The target is a protein-tyrosine-phosphatase from Aphanomyces astaci.

Target sequence: MDELCERQRHHPPVSACPDLARIPTANAGFHLFVGSAEAASNATMMQELGIGAVLALGTKALSEVETVSIDILDMEQAFLMQHFDACFAFLHRQEQRHVQTLVHCVYGQSRSAAICVAFLMHSEQLSLQQSYDRVQAARPCIYINSGFLSQLALFEAMQCQLLGSSPAHATVSAVSPVRRRSWLT

Starting minibinder sequence: MSRAERPRRSFVRRLRRVRFSPELFEQLGRFFEERIREYARVDGEEGEEERRAYEEMYRAFPAVVRERAER

Structure prediction before any mutation:
């Protein structure tokens, strides 16, 4: 966690990034985008990219496509994790329907990036590090606030301990899965 | 059910699926405690709503975890 905080300190400014970026996912038939409110308000670009669904965090959705809005501030104290399952349900529905989807907040740096990281951890059983790396590679200007990073780390720990979850998630953790599991037994 | 309560109920459902170690239980408890402490002096309706969410989870999650641990 401290490594991600330190790495983010040297991120490029948001003005140096396009308003949105595509995040590669395991399902080639589903295109996931992360971006700013500027991207969401650009109807021409949205239409050209075939984006048919929007998940908005802390902003009013201005799009004419299917939209879900989550009322949350970009603050370290904000309880983002309580919203994960609603966000996942929306994104999984669009994935199953092959609907290109934009996840956005004001700047596309924190709230929307955190949801995309959480979604990759959840849907692909990736570690926090792996998921963050993929989002950052797509959108280098992301800067997830430290409170949201703490919630993502806690979510990773819970994902490793889900009843009936895939063992693959537990084996790719940055922390040794054997030590965690030996404490449970 | 209020709009504020739906996300919390969804989160409780997730907690019921987790097999908690003592370490993870403490980690979650510290998370809630820190958030409650940070909101202790927050003014305004929205700040208080978020603080109540954390307080509610802090009070509730020990029982949820205990139910899952007793198998």

All structures here are computed, and every change in binding reflects a model's assessment of the predicted interface, not a measurement.

## Design 1: Arg19Ala/Arg35Ala

The mutations Arg19Ala/Arg35Ala are predicted to impair binding, so the starting design remains the incumbent. In the binder's loop, Arg19 makes a backbone hydrogen bond with target Gln161 and lies against Leu163, whereas alanine only grazes Gln161. On helix 2, Arg35 rests on target Gln77 and hydrogen-bonds to the Gly147 backbone, and alanine keeps neither contact. Long side chains plausibly help at these sites, though their shares of the loss cannot be separated.

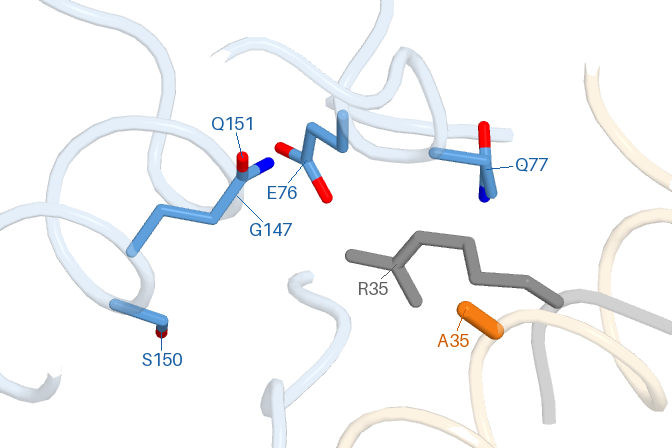
Arg35Ala near target Glu76, Gln77 and Gly147, with the old side chain in gray, the new one in orange and target residues in blue. Only one of the repeated predictions is pictured each time, with dashes for its possible hydrogen bonds; some don't hold up in repeat predictions, and the text doesn't count them.

## Design 2: Arg8Trp/Phe31Glu

With Arg8Trp/Phe31Glu, predicted affinity is far lower, and the incumbent stays. Binder Arg8, on helix 1, only brushes target Gln82, but Phe31, on helix 2, sits against target Met81, Gln151 and Leu154. The model cannot place the variant reliably, so its contacts are unknown. Putting a charge on this largely nonpolar patch is the likelier problem, although the bulky tryptophan may contribute.

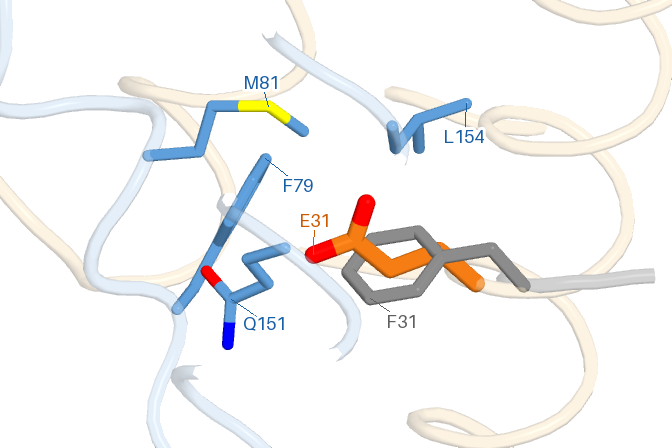
Phe31Glu, laid onto the earlier design's pose, beside target Phe79, Met81, Gln151 and Leu154.

## Design 3: Pro7Tyr/Ser10Pro

Pro7Tyr/Ser10Pro leaves predicted binding about the same and is not kept. On helix 1, Pro7 contacts target Gln82 and His83, while the larger tyrosine reaches Ile70 and Ala86 instead. Proline at binder position 10 settles against target Asp85, which serine only skims. The contacts appear to be traded without net benefit.

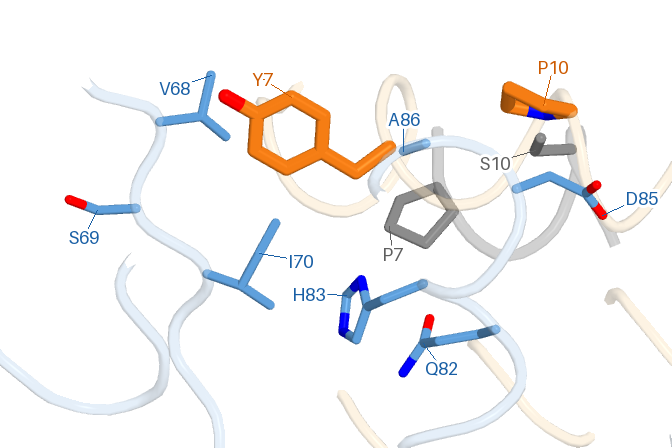
Pro7Tyr/Ser10Pro near target Ile70, Gln82, His83, Asp85 and Ala86.

## Design 4: Gln27Arg/Pro62Leu

The modelled interaction gets stronger with Gln27Arg/Pro62Leu, and this design becomes the incumbent. On helix 2, arginine lies against target Leu154 just as glutamine does, and neighbouring binder Leu28 gains contact with target Met158. Position 62, on helix 3, has no stable target contact with either residue. Replacing proline may steady that helix, since proline lacks the amide hydrogen used in helical hydrogen bonding, but neither mutation is tested alone.

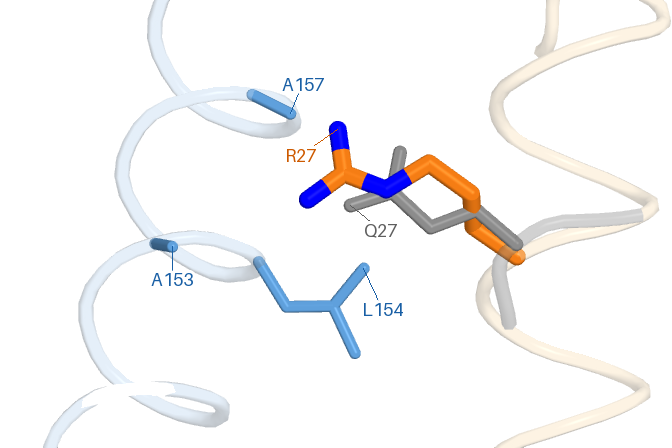
Gln27Arg beside target Ala153, Leu154 and Ala157.

## Design 5: Phe20Leu

Predicted affinity is essentially unchanged by Phe20Leu, so the incumbent stands. Phe20, in the binder's loop, makes no lasting contact with the target, and leucine only grazes target Leu184. The aromatic ring seems dispensable here.

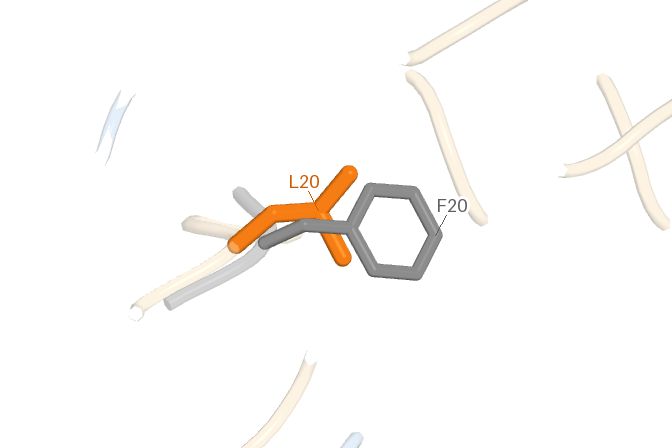
Phe20Leu, with no target residue close enough to be drawn.

## Design 6: Arg3Gln/Ser10Asn

Arg3Gln/Ser10Asn makes no appreciable difference to predicted binding and is set aside. Both sites are on helix 1. Position 3 stays clear of the target, and asparagine at position 10 brushes target Asp85 and Ala86 as lightly as serine does. Such peripheral sites seem to tolerate polar exchanges.

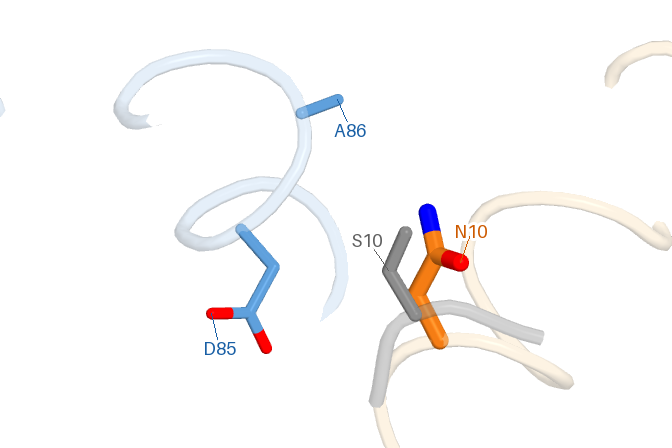
Ser10Asn near target Asp85 and Ala86.

## Design 7: Arg17Lys/Arg35Lys

For Arg17Lys/Arg35Lys, the modelled interaction gets weaker, and the incumbent is retained. At the end of helix 1, Arg17 rests on target Leu162, while lysine shows a backbone hydrogen bond with Leu163 instead. Binder Lys35 keeps the hydrogen bond that Arg35 now makes to the target's Glu76 backbone, but loses the packing against Gln77. Charge is preserved, so arginine's broad, flat guanidinium group may be what matters. Design 1 also loses the Gln77 contact, though it too carries a second mutation.

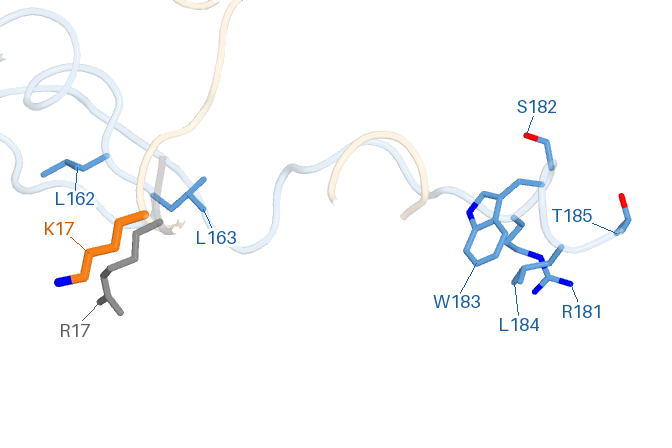
Arg17Lys near target Leu162, Leu163 and Trp183.

## Design 8: Phe11Tyr/Tyr54Met

Phe11Tyr/Tyr54Met is predicted to impair binding severely and is dropped. On helix 1, tyrosine keeps Phe11's contact with target Met81 and adds Phe79 and Gln82. On helix 3, Tyr54 hydrogen-bonds to the backbone of target Gln77, Ala78 and Phe79. Methionine still touches Phe79 but has no hydroxyl to make those bonds, and binder Glu50 also loses its bond to the Phe79 backbone. Losing this anchor on the target loop probably explains much of the drop, though the new hydroxyl at position 11 may also be unwelcome.

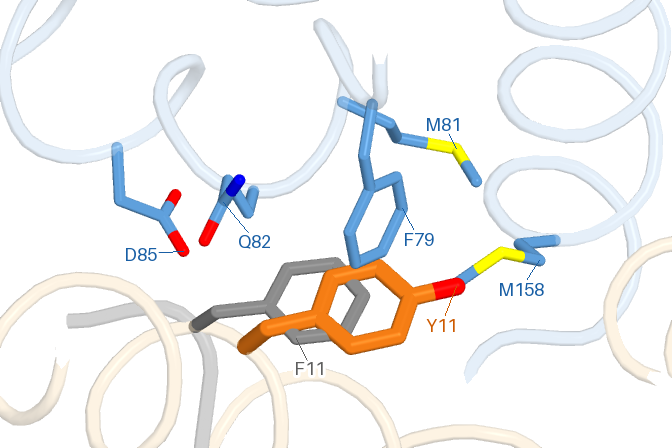
Phe11Tyr among target Phe79, Met81, Gln82 and Met158.

## Design 9: Ser21Asn/Leu24Thr

Predicted affinity is lower with Ser21Asn/Leu24Thr, leaving the incumbent in place. In the binder's loop, asparagine reaches target Gln161, which serine does not steadily contact. On helix 2, Leu24 covers target Ala157, Met158 and Gln161, and threonine loses Met158. Being shorter, more polar and less suited to a helix, threonine plausibly costs more than the new loop contact returns.

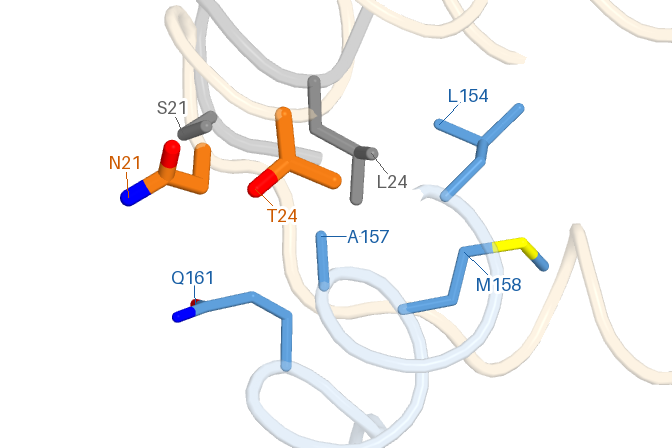
Ser21Asn/Leu24Thr near target Leu154, Ala157, Met158 and Gln161.

## Design 10: Glu38Phe

Glu38Phe is predicted to improve binding and gives a new incumbent. Glutamate at this helix 2 site only skims target Gln77, whereas phenylalanine packs against it, probably because a broad ring covers the glutamine better than a flexible, charged side chain. The pose also shifts: binder Phe11 gains target Phe79, while Leu28 loses target Met158 and Glu50 loses its bond to the Phe79 backbone. The benefit belongs to this mutation, but may not be entirely local.

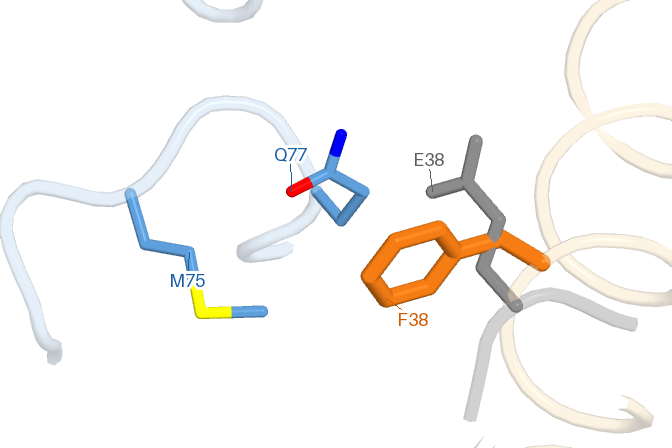
Glu38Phe beside target Met75 and Gln77.

## Design 11: Ser21Thr/Glu46Ile

With Ser21Thr/Glu46Ile, predicted affinity is higher, and both mutations are carried forward. In the binder's loop, threonine rests against target Gln161, which serine only grazes, perhaps helped by its extra methyl group. Position 46, on helix 3, makes no stable target contact before or after, so the contacts cannot explain any part it plays. Asn21 also reaches Gln161 in design 9, so that contact is no guarantee of a gain.

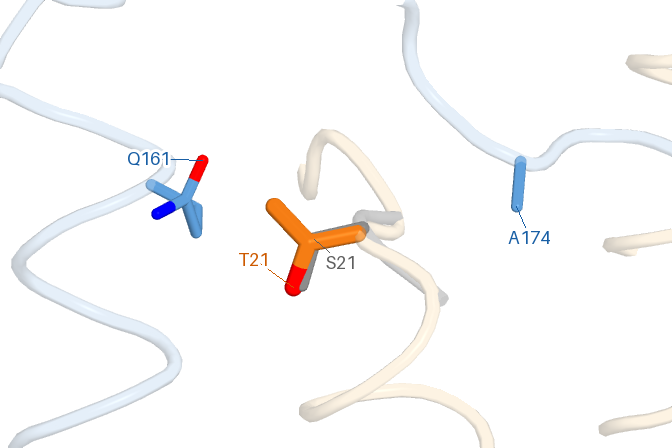
Ser21Thr near target Gln161 and Ala174, with the old binder laid onto the new pose.

## Design 12: Pro7Asn/Tyr39Phe

Pro7Asn/Tyr39Phe makes the modelled interaction stronger and takes over as the incumbent. On helix 1, Pro7 lies against target Gln82 and His83, while asparagine hydrogen-bonds to His83 and contacts Ala86. Nearby, binder Arg3 gains a hydrogen bond to the target's Ser69 backbone, and Arg8 gains one to Gln82. On helix 2, phenylalanine keeps Tyr39's contact with target Gln77 and adds Met75, a natural partner for a nonpolar ring. Either mutation, or both, could be responsible.

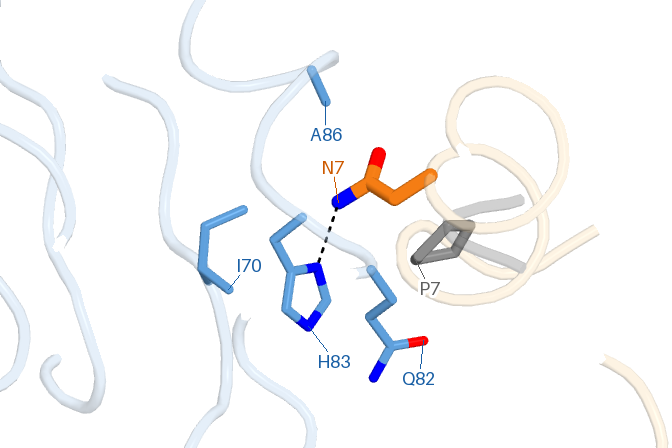
Pro7Asn near target Ile70, Gln82, His83 and Ala86.

## Design 13: Phe20Leu/Val65Ala

Predicted binding holds roughly level with Phe20Leu/Val65Ala, and the incumbent stays. Neither the loop position nor position 65 on helix 3 engages the target, before or after. Binder Asn7 loses its contact with target Ala86 at no evident cost.

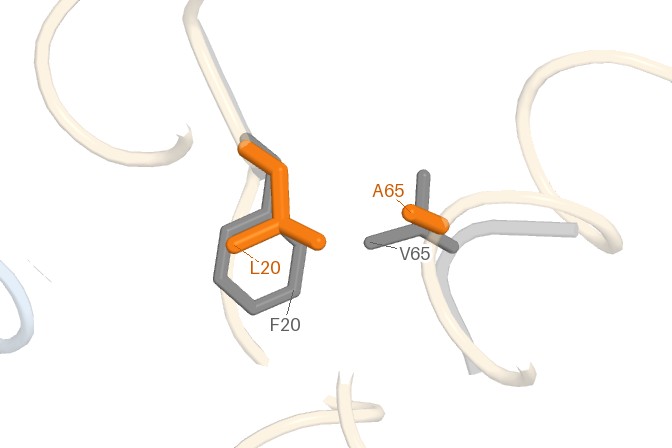
Phe20Leu/Val65Ala, with no target residue near enough to be drawn.

## Design 14: Arg3Glu

Arg3Glu has little effect on predicted affinity and is not adopted. Near the start of helix 1, arginine's hydrogen bond to the target's Ser69 backbone gives way to glutamate lying against Ile70. Since even a charge reversal is tolerated, that bond probably contributes little.

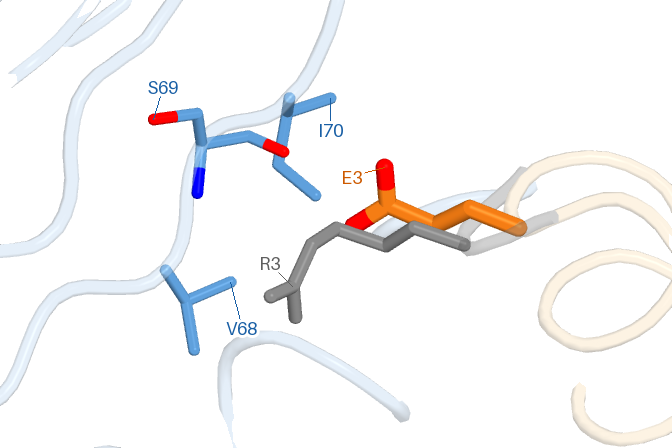
Arg3Glu beside target Val68, Ser69 and Ile70.

## Design 15: Phe20Leu/Phe32Leu

The modelled interaction gets weaker with Phe20Leu/Phe32Leu, so neither mutation is kept. Binder Leu20 now touches target Met158 and Leu162, which Phe20 does not, while on helix 2 Leu32 loses Phe32's light contact with target Phe79. The pose shifts, and binder Arg8 lets go of target Gln82. Because Phe20Leu is neutral in designs 5 and 13, suspicion falls on Phe32Leu. The ring may support the binder's own packing, as its target contact seems too faint to explain the loss.

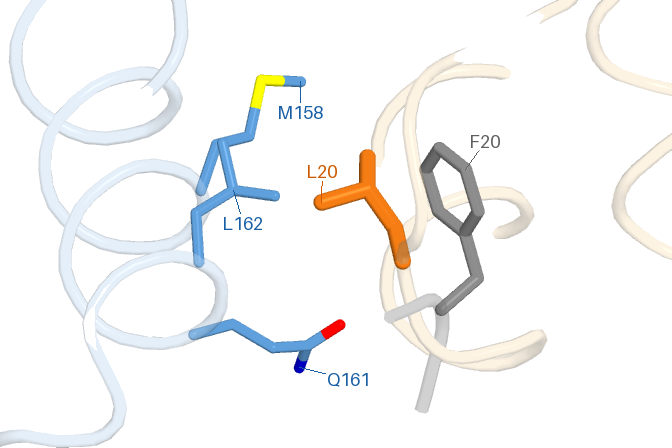
Phe20Leu near target Met158, Gln161 and Leu162.

## Design 16: Arg14Leu/Arg52Gln

Arg14Leu/Arg52Gln is predicted to impair binding, and the incumbent remains. On helix 1, Arg14 forms a salt bridge with target Asp85, hydrogen-bonds to His122 and Gln159, and lies against Phe155 and Met158. Leucine keeps Met158 and reaches Trp183, but can make none of the polar interactions. Position 52, on helix 3, stays away from the target with either residue, so the loss of Arg14 is the likely cause.

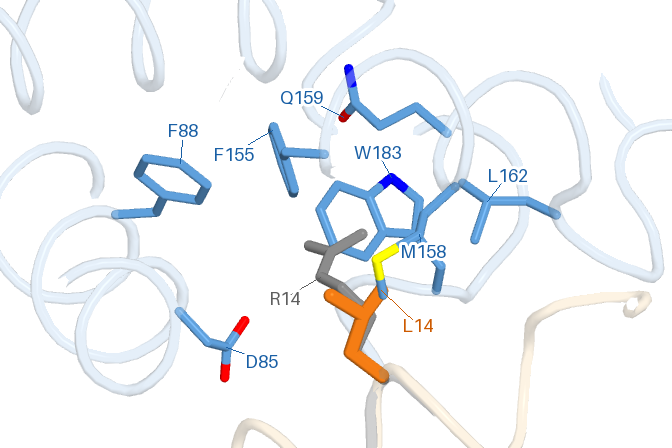
Arg14Leu among target Asp85, Phe155, Met158, Gln159 and Trp183.

## What the predictions favor

The best design overall is design 12, which carries Pro7Asn/Ser21Thr/Gln27Arg/Glu38Phe/Tyr39Phe/Glu46Ile/Pro62Leu. Its interface is confidently modelled, and its predicted affinity is far higher than that of the starting design.

Final sequence: MSRAERNRRSFVRRLRRVRFTPELFERLGRFFEERIRFFARVDGEIGEEERRAYEEMYRAFLAVVRERAER

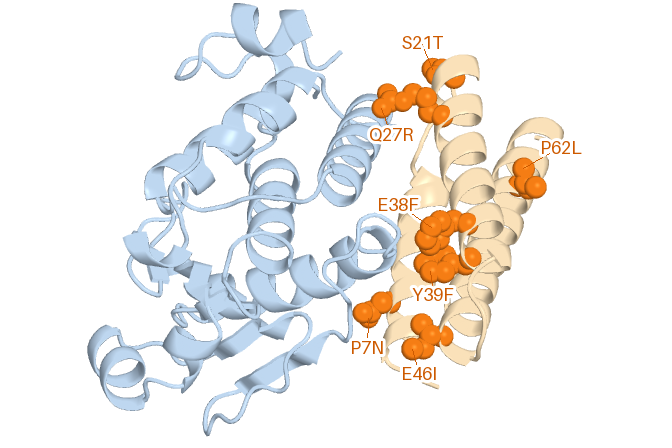
The final complex, with the target in pale blue, the binder in pale orange and the side chains that differ from the start as orange spheres.

The predictions favor a nonpolar centre, with binder Phe11, Leu24, Leu28 and Phe31 covering the target surface around Met81, Leu154 and Met158. Beside it, they favor arginine at position 14, whose charged tip pairs with target Asp85 while its stem lies on nonpolar neighbours.

Along the target loop from Met75 to Phe79, the favored binder has phenylalanines at positions 38 and 39, arginine at 35, and a tyrosine at 54 that hydrogen-bonds to the target backbone. At the edges, binder Asn7 meets target His83, while Arg17, Arg19 and Thr21 engage the stretch from Gln161 to Leu163. Among the retained mutations, only Glu38Phe is shown to help the prediction on its own.

The paired mutations suggest avoiding a charge at binder position 31, a small polar residue at 24, a smaller side chain at 32, and the loss of the polar groups at 14, 35 and 54. Positions 3, 10, 20 and 65 appear tolerant of the substitutions tried, with little predicted gain on offer.